Target, an NFACT RNA-binding domain-containing protein from a viral metagenome: MPRIIQKYIDSLKVEIEYHVGQNAKDNIDILHTSRDNDIWFHIDGEASCHVIAKTNDIVTSNKKQLGHIVSQGAVLCKQFSKFKSAKDVPIVYTKVCNVTPTEKVGQVIATNTKIITI

Starting minibinder: NVEVEEVEVKRIEDGVILIIRFKDGNEAEVEIVGDRISVKAASRRHEDAARRVGRRVRRNMVAQ

Predicted structure:
Amino acid sequence: MPRIIQKYIDSLKVEIEYHVGQNAKDNIDILHTSRDNDIWFHIDGEASCHVIAKTNDIVTSNKKQLGHIVSQGAVLCKQFSKFKSAKDVPIVYTKVCNVTPTEKVGQVIATNTKIITI
Amino acid sequence: NVEVEEVEVKRIEDGVILIIRFKDGNEAEVEIVGDRISVKAASRRHEDAARRVGRRVRRNMVAQ
């Protein structure tokens, strides 16, 4: 079962729901229940949990607000990984519409990715 | 100077093909099969840009 975590984002004055996969099945399940403009997170180049920020219906053109959403998702991705105590962990993220699952459980093809390091 | 506008993903039996459209109207095709990345592009600069995209995609095709 994936973790479902609510985080208050002060710049938006709302809680944002994050889904965190606990295994390969969870990682695919949270992708299948997500929407195109939700945000997907993964540790760059490593087997790790996937995180999805349920932001499809959140309208923001403000880079500061988007940055807070992304920072929180990256923190969660690192927190629930084997890298939780590591320094300078690269987290990749992109919109769910840019994430295509393959027939290998837990494997995705992610395009148009960006990196935030925490 | 070559800026990517769009990446289209096509699944194939042994891997994936990326169709990369650049803002200047050119395209590149990237084939990823296992650890191999093959690129067809209009110029060296488009090829280099497409190869970077392919490497990023391949790096994050990690199954848990």
């Amino acid at each position: 079962m994936p973790r479902i975590i609510q985080k208050y984002i002060d710049s938006l004055k709302v809680e944002i729901e994050y889904h965190v996969g606990q295994n390969a099945k969870d990682n695919i399940d949270i992708l299948h229940t997500s929407r195109d403009n939700d945000i997907w997170f993964h540790i760059d180049g490593e087997a790790s949990c996937h995180v999805i920020a349920k932001t499809n219906d959140i309208v923001t053109s403000n880079k500061k607000q988007l940055g807070h959403i992304v920072s929180q998702g990256a923190v969660l991705c690192k927190q629930f990984s084997k890298f939780k105590s590591a320094k300078d962990v690269p987290i990749v993220y992109t919109k769910v519409c840019n994430v295509t699952p393959t027939e290998k459980v837990g494997q995705v093809i992610a395009t148009n990715t960006k990196i935030i390091t925490i | 100077n070559v800026e990517v506008e769009e990446v289209e993903v096509k699944r194939i039996e042994d891997g994936v093909i990326l169709i990369i459209r650049f803002k200047d109207g050119n395209e590149a095709e990237v084939e990823i099969v296992g650890d191999r990345i093959s690129v067809k592009a209009a110029s060296r600069r488009h090829e280099d840009a497409a190869r970077r995209v392919g490497r990023r995609v391949r790096r994050n095709m990690v199954a848990q």

The site centers on target residues 107–115 and 42–49. Binder V7, V9, V16, V57 and M61 cover target I109 and T111. On the binder's helix, R56 hydrogen-bonds to target T113, R59 pairs with D44, and N60 hydrogen-bonds to H42, D44 and G45. The binder's tail reaches target Q107, A47 and N23.

Nothing here is measured: all structures and binding effects are model predictions.

## Mutant 1

I20→V in strand 2 and D48→R in the helix are together predicted to boost binding. Neither position touches the target steadily, before or after, so contacts do not explain the gain. Both edits enter the running best.

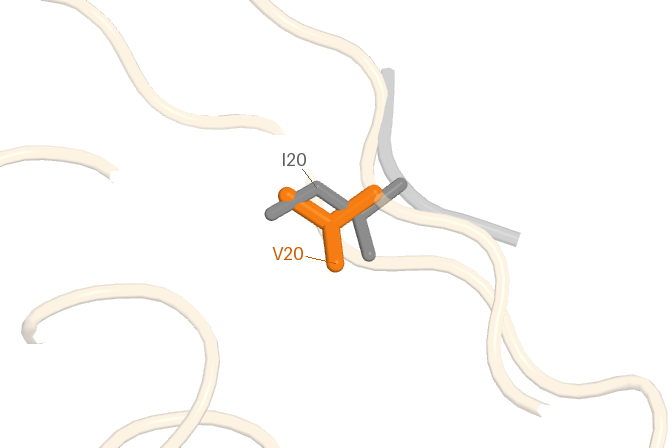
Close-up of I20→V, with no target residue near enough to draw; throughout the close-ups, old side chains are gray, new ones orange and target residues blue. Here and below, any dashes link polar atoms that lie close in one sampled model; some don't hold up in repeat predictions, and the text doesn't count them.

## Mutant 2

With R11→L, K40→R and V62→L, predicted binding is essentially unchanged. In strand 1, L11 lies against target T100 and T102, whereas R11 has no lasting contact in the running best. Tail residue 62 still meets target E46 and A47, position 40 stays off the interface, and binder N60 loses target V92. The added hydrophobic surface brings no net gain, and the edits are dropped.

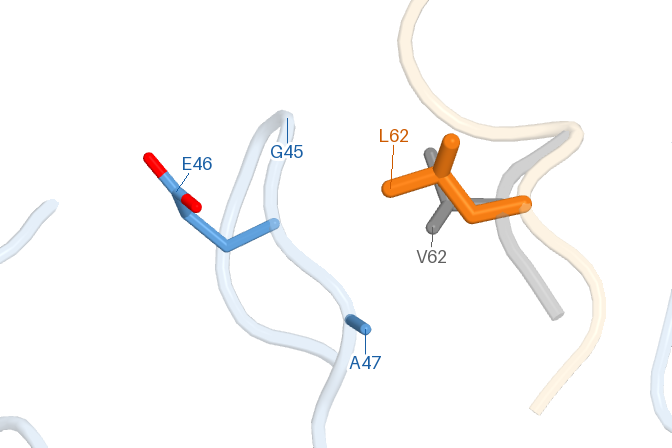
V62→L beside target G45, E46 and A47.

## Mutant 3

The predicted effect of E6→N, E8→T and A63→P is positive. Unlike E6, N6 hydrogen-bonds to target N112, and the neighboring V7 backbone now does too. T8, like E8, makes no steady contact. P63 keeps target Q107 and adds K104. A better-anchored first strand or a stiffer tail could account for the gain. All three edits carry forward.

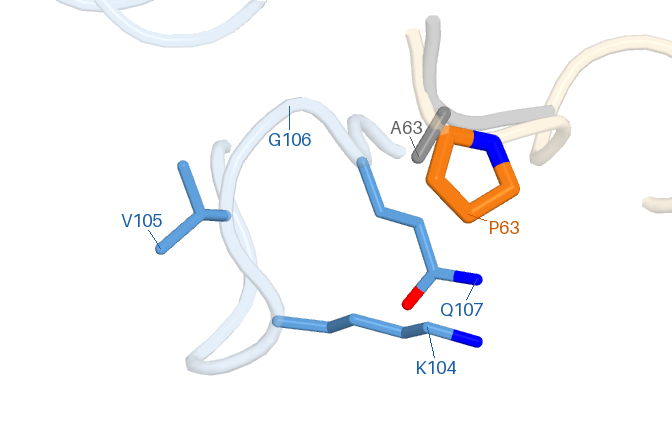
A63→P with target K104, V105, G106 and Q107.

## Mutant 4

N6→D with I12→V is predicted to be neutral. Aspartate keeps the hydrogen bond to target N112, and valine, in the loop after strand 1, rests on target I109 as isoleucine does. These similar shapes appear to do the same jobs. The running best stands.

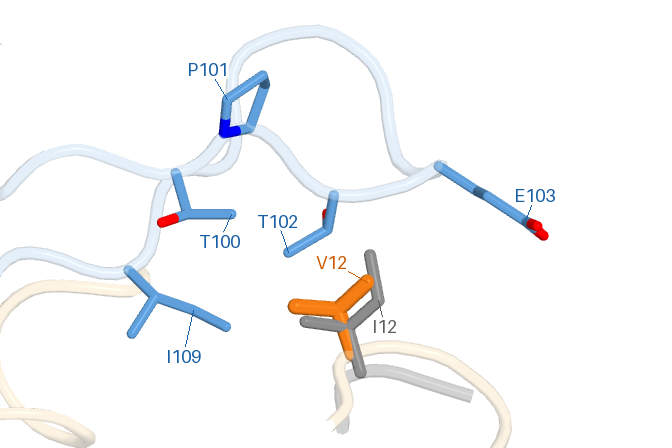
I12→V near target residues T100 to E103 and I109.

## Mutant 5

R11→L, R55→E and V62→L are predicted to diminish binding. L11 again finds target T100 and T102, but L62 holds only E46, and helix position 55 remains out of contact. Binder N6 and V7 lose their bonds to target N112, and I12 leaves I109. Strand 1 may be trading better contacts for poorer ones. Nothing is kept.

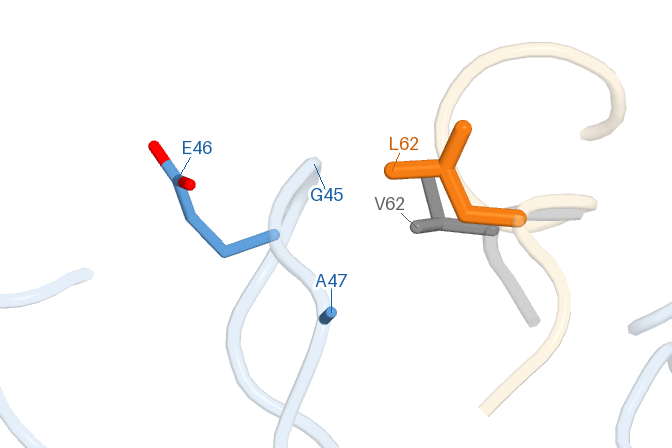
V62→L next to target G45, E46 and A47.

## Mutant 6

N60→Y with V62→Y is predicted to be strongly deleterious. The model cannot place this binder reliably, so its contacts are unknown. In the running best, N60's compact amide bonds to target H42, D44 and G45, while V62 sits on E46 and A47. Two aromatic rings probably crowd this region. Both are discarded.

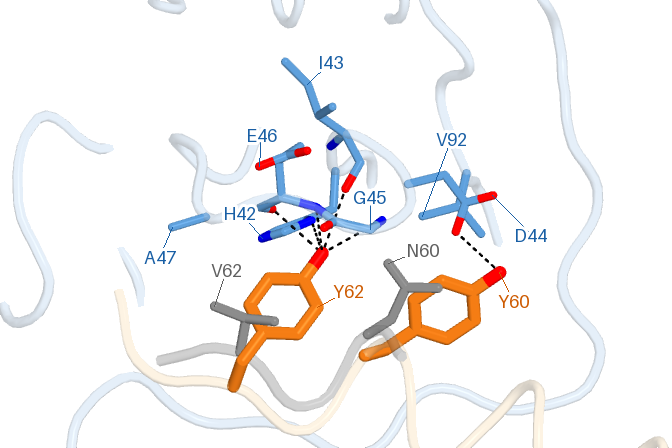
N60→Y and V62→Y among target residues H42 to A47 and V92.

## Mutant 7

Predicted binding is greatly reduced by V7→I and I12→F. I7 still touches target T111, but the bonds from binder positions 6 and 7 to target N112 disappear. F12 fails to take over the contact with target I109. Extra bulk at either end of strand 1 may push it out of place, and neither edit is retained.

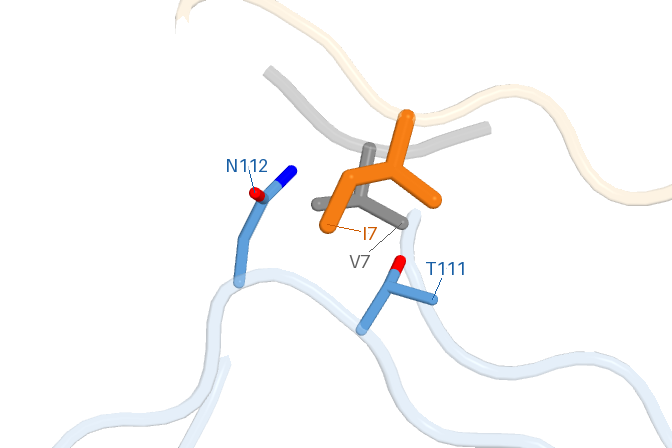
V7→I with target T111 and N112.

## Mutant 8

E27→V and V62→P have a large negative predicted effect, and no dependable binding arrangement emerges. E27, in strand 3, has no regular target partner, whereas V62 lies on target E46 and A47. Proline restricts the backbone and removes its NH, so a distorted tail is plausible, though unproven. The running best stays.

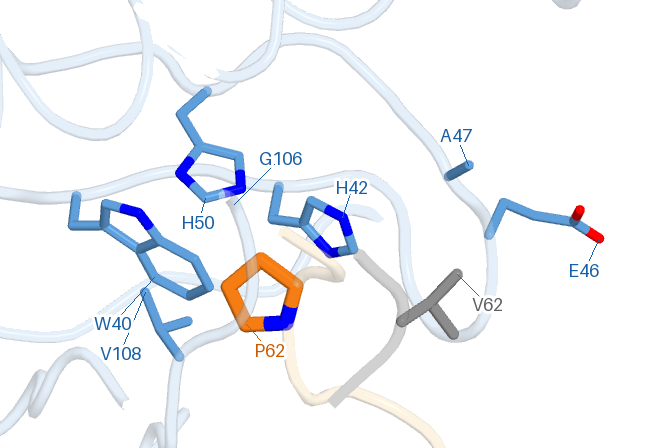
V62→P, overlaid on the earlier design's pose, with target residues including H42, E46 and A47.

## Mutant 9

N60→G with P63→M is predicted to diminish binding sharply. Again the placement is uncertain. Glycine removes the amide that bonds to target H42, D44 and G45, and methionine replaces the rigid ring lying on target K104 and Q107. Either could loosen the binder's C-terminal end. Both edits are set aside.

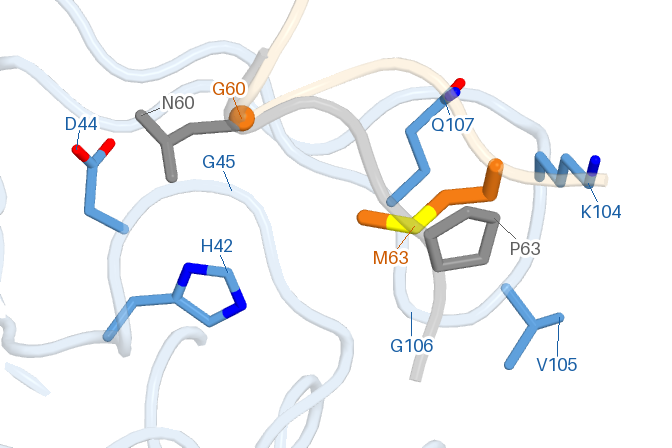
N60→G and P63→M, overlaid on the earlier design's pose, with target H42, D44, G45 and K104 to Q107.

## Mutant 10

R11→L, E27→V and V62→L are predicted to be deleterious and are not adopted. L11 gains target T100, L62 loses A47, and V27 stays clear of the target. As in mutant 5, the bonds to target N112 and the contact of binder I12 with I109 vanish, implicating the shared leucines. In mutant 2, there were no N112 bonds to lose. Since V27 permits a defined complex here, proline becomes the likelier culprit in mutant 8.

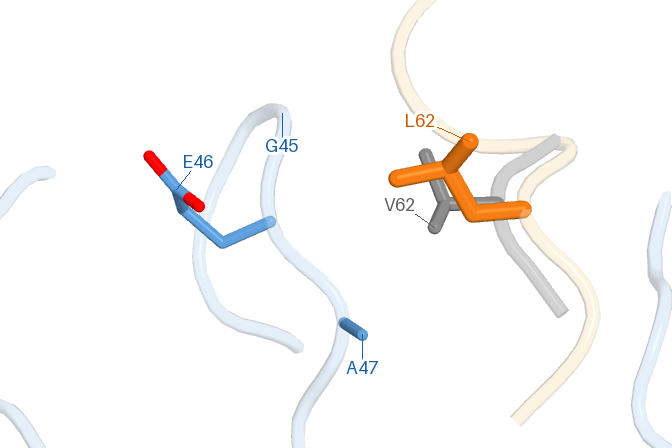
V62→L alongside target G45, E46 and A47.

## Mutant 11

With V7→A and K23→E, predicted binding is improved. A7 keeps valine's contact with target T111, and its backbone now hydrogen-bonds to both T111 and N112. The smaller side chain probably lets the strands approach more closely. Binder loop position 23 has no steady contact either way, though its charge reversal may contribute.

Elsewhere, binder V57 gains target I109, N60 settles against H42, and P63 reaches G106. Binder N6 gives up its hydrogen bond, N60 leaves target V92, and V62 leaves E46. This becomes the running best.

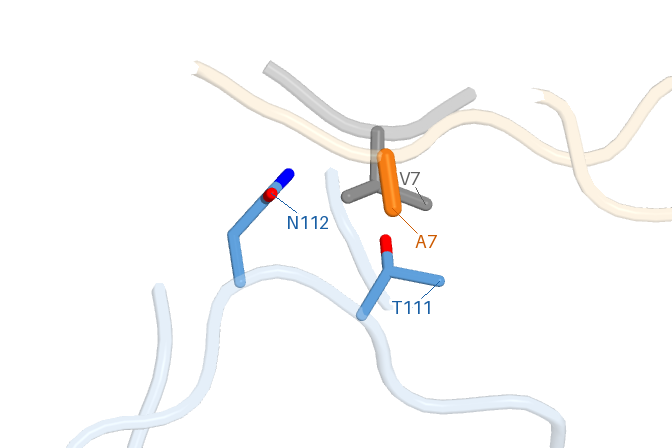
V7→A with target T111 and N112.

## Mutant 12

A7→G with V57→I is predicted to be highly deleterious. G7 loses alanine's packing and backbone bonds to target T111 and N112, while I57, in the helix, keeps valine's partners I109 and T111. Glycine may be too flexible to hold the strand, or the larger I57 may wedge the surfaces apart. Neither is kept.

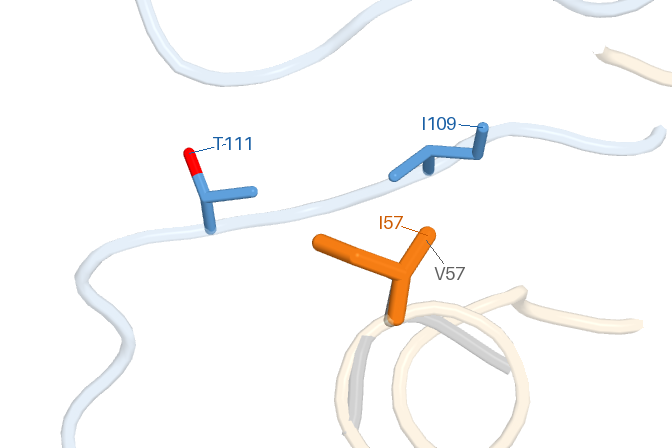
V57→I with target I109 and T111, the old binder overlaid on the new pose.

## Mutant 13

I12→L and M61→L greatly reduce predicted binding, leaving no trustworthy model of the complex. In the running best, both residues touch target I109, and M61 also lies on Q107 and bonds to it through its backbone. Leucine is hydrophobic too but branches differently, so shape probably matters at one or both positions. The originals remain.

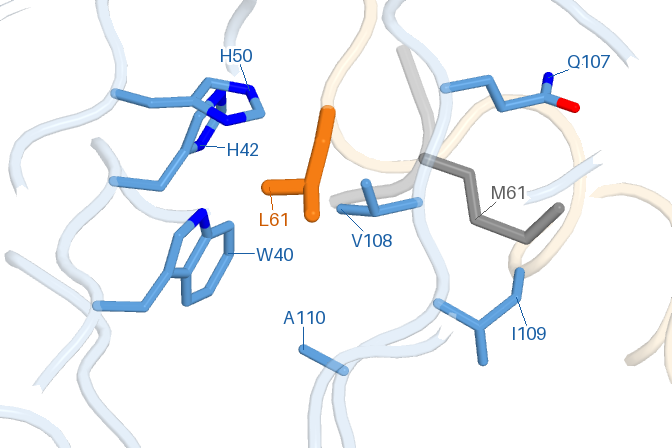
M61→L among target W40, H42, H50 and Q107 to A110.

## Mutant 14

The predicted effect of V9→S and R56→N is strongly negative. Polar S9 only grazes target I109, which valine covers, and binder I12 and V57 lose I109 too. N56 seems too short to reproduce arginine's hydrogen bonds to target T113 or its packing on I115. Binder N6 regains its bond to target N112, apparently too little compensation. The edits are dropped.

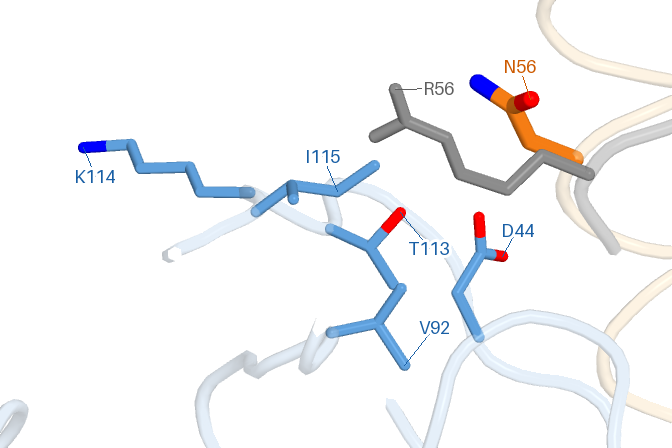
R56→N with target D44, V92, T113, K114 and I115.

## Mutant 15

R56→H, R59→K and V62→A are predicted to diminish binding substantially. H56 loses target T113 and I115, again suggesting that reach matters. K59 preserves the salt bridge to target D44 and the contact with G45, making it the least suspect edit. A62 no longer reaches target A47, and binder P63 comes off G106 and Q107. None carries forward.

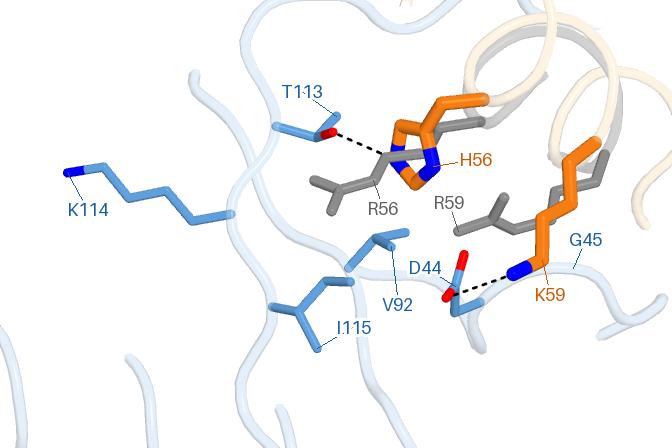
R56→H and R59→K with target D44, G45, V92 and T113 to I115.

## Mutant 16

With N6→D and V57→A, predicted binding is much reduced. D6 hydrogen-bonds to target N112, which N6 only brushes, but A57 loses T111 and keeps just I109. Because D6 is tolerated in mutant 4, a gap left by the smaller helix residue is the likelier cause. The running best is unchanged.

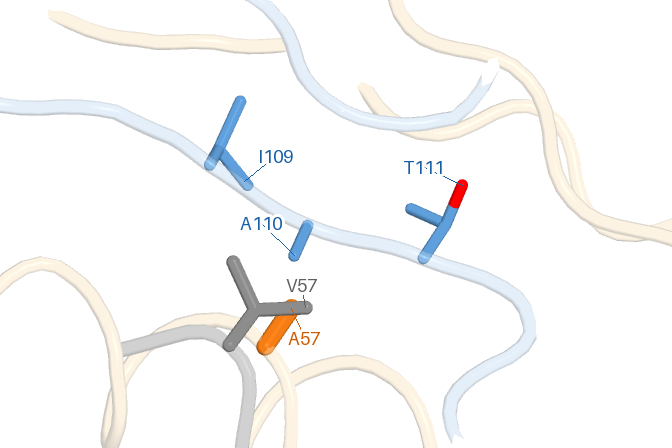
V57→A with target I109, A110 and T111.

## What the predictions favor

The best design overall is mutant 11: NVEVENATVKRIEDGVILIVRFEDGNEAEVEIVGDRISVKAASRRHERAARRVGRRVRRNMVPQ

It carries E6→N, V7→A, E8→T, I20→V, K23→E, D48→R and A63→P, and is predicted to bind far better than the start, with a confidently modelled interface.

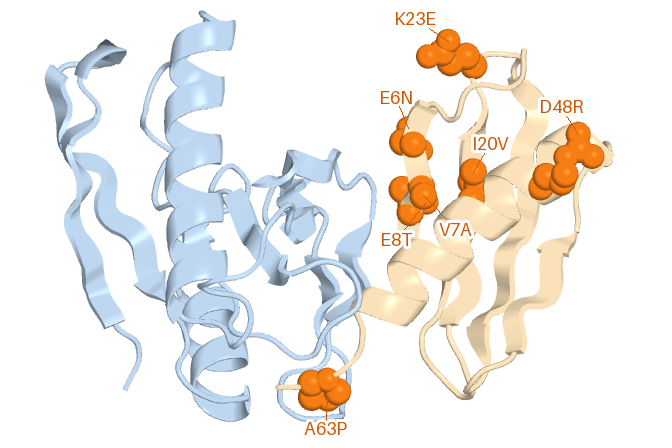
The final complex, with the target pale blue, the binder pale orange and side chains that differ from the start as orange spheres.

Every mutant combines edits, so individual preferences are inferences. The predictions favor a closely fitted hydrophobic cover over target I109 and T111, made by binder V9, I12, V16, V57 and M61, with valine also tolerated at 12. Alanine suits binder position 7, where backbone hydrogen bonds to target T111 and N112 appear to matter more than bulk.

On the binder's helix, they favor a long arginine at 56 for target T113 and I115, a positive charge at 59 for D44, and asparagine at 60 for H42, D44 and G45. In the tail, binder V62 fits target A47, P63 lies on G106 and Q107, and Q64 hydrogen-bonds to N23 and N27.

They argue against glycine at binder 7 or 60, aromatic rings at 12, 60 or 62, leucines at 12 and 61 together, and proline at 62. Shortening 56, resizing 57 or making 9 polar also accompanies large predicted losses.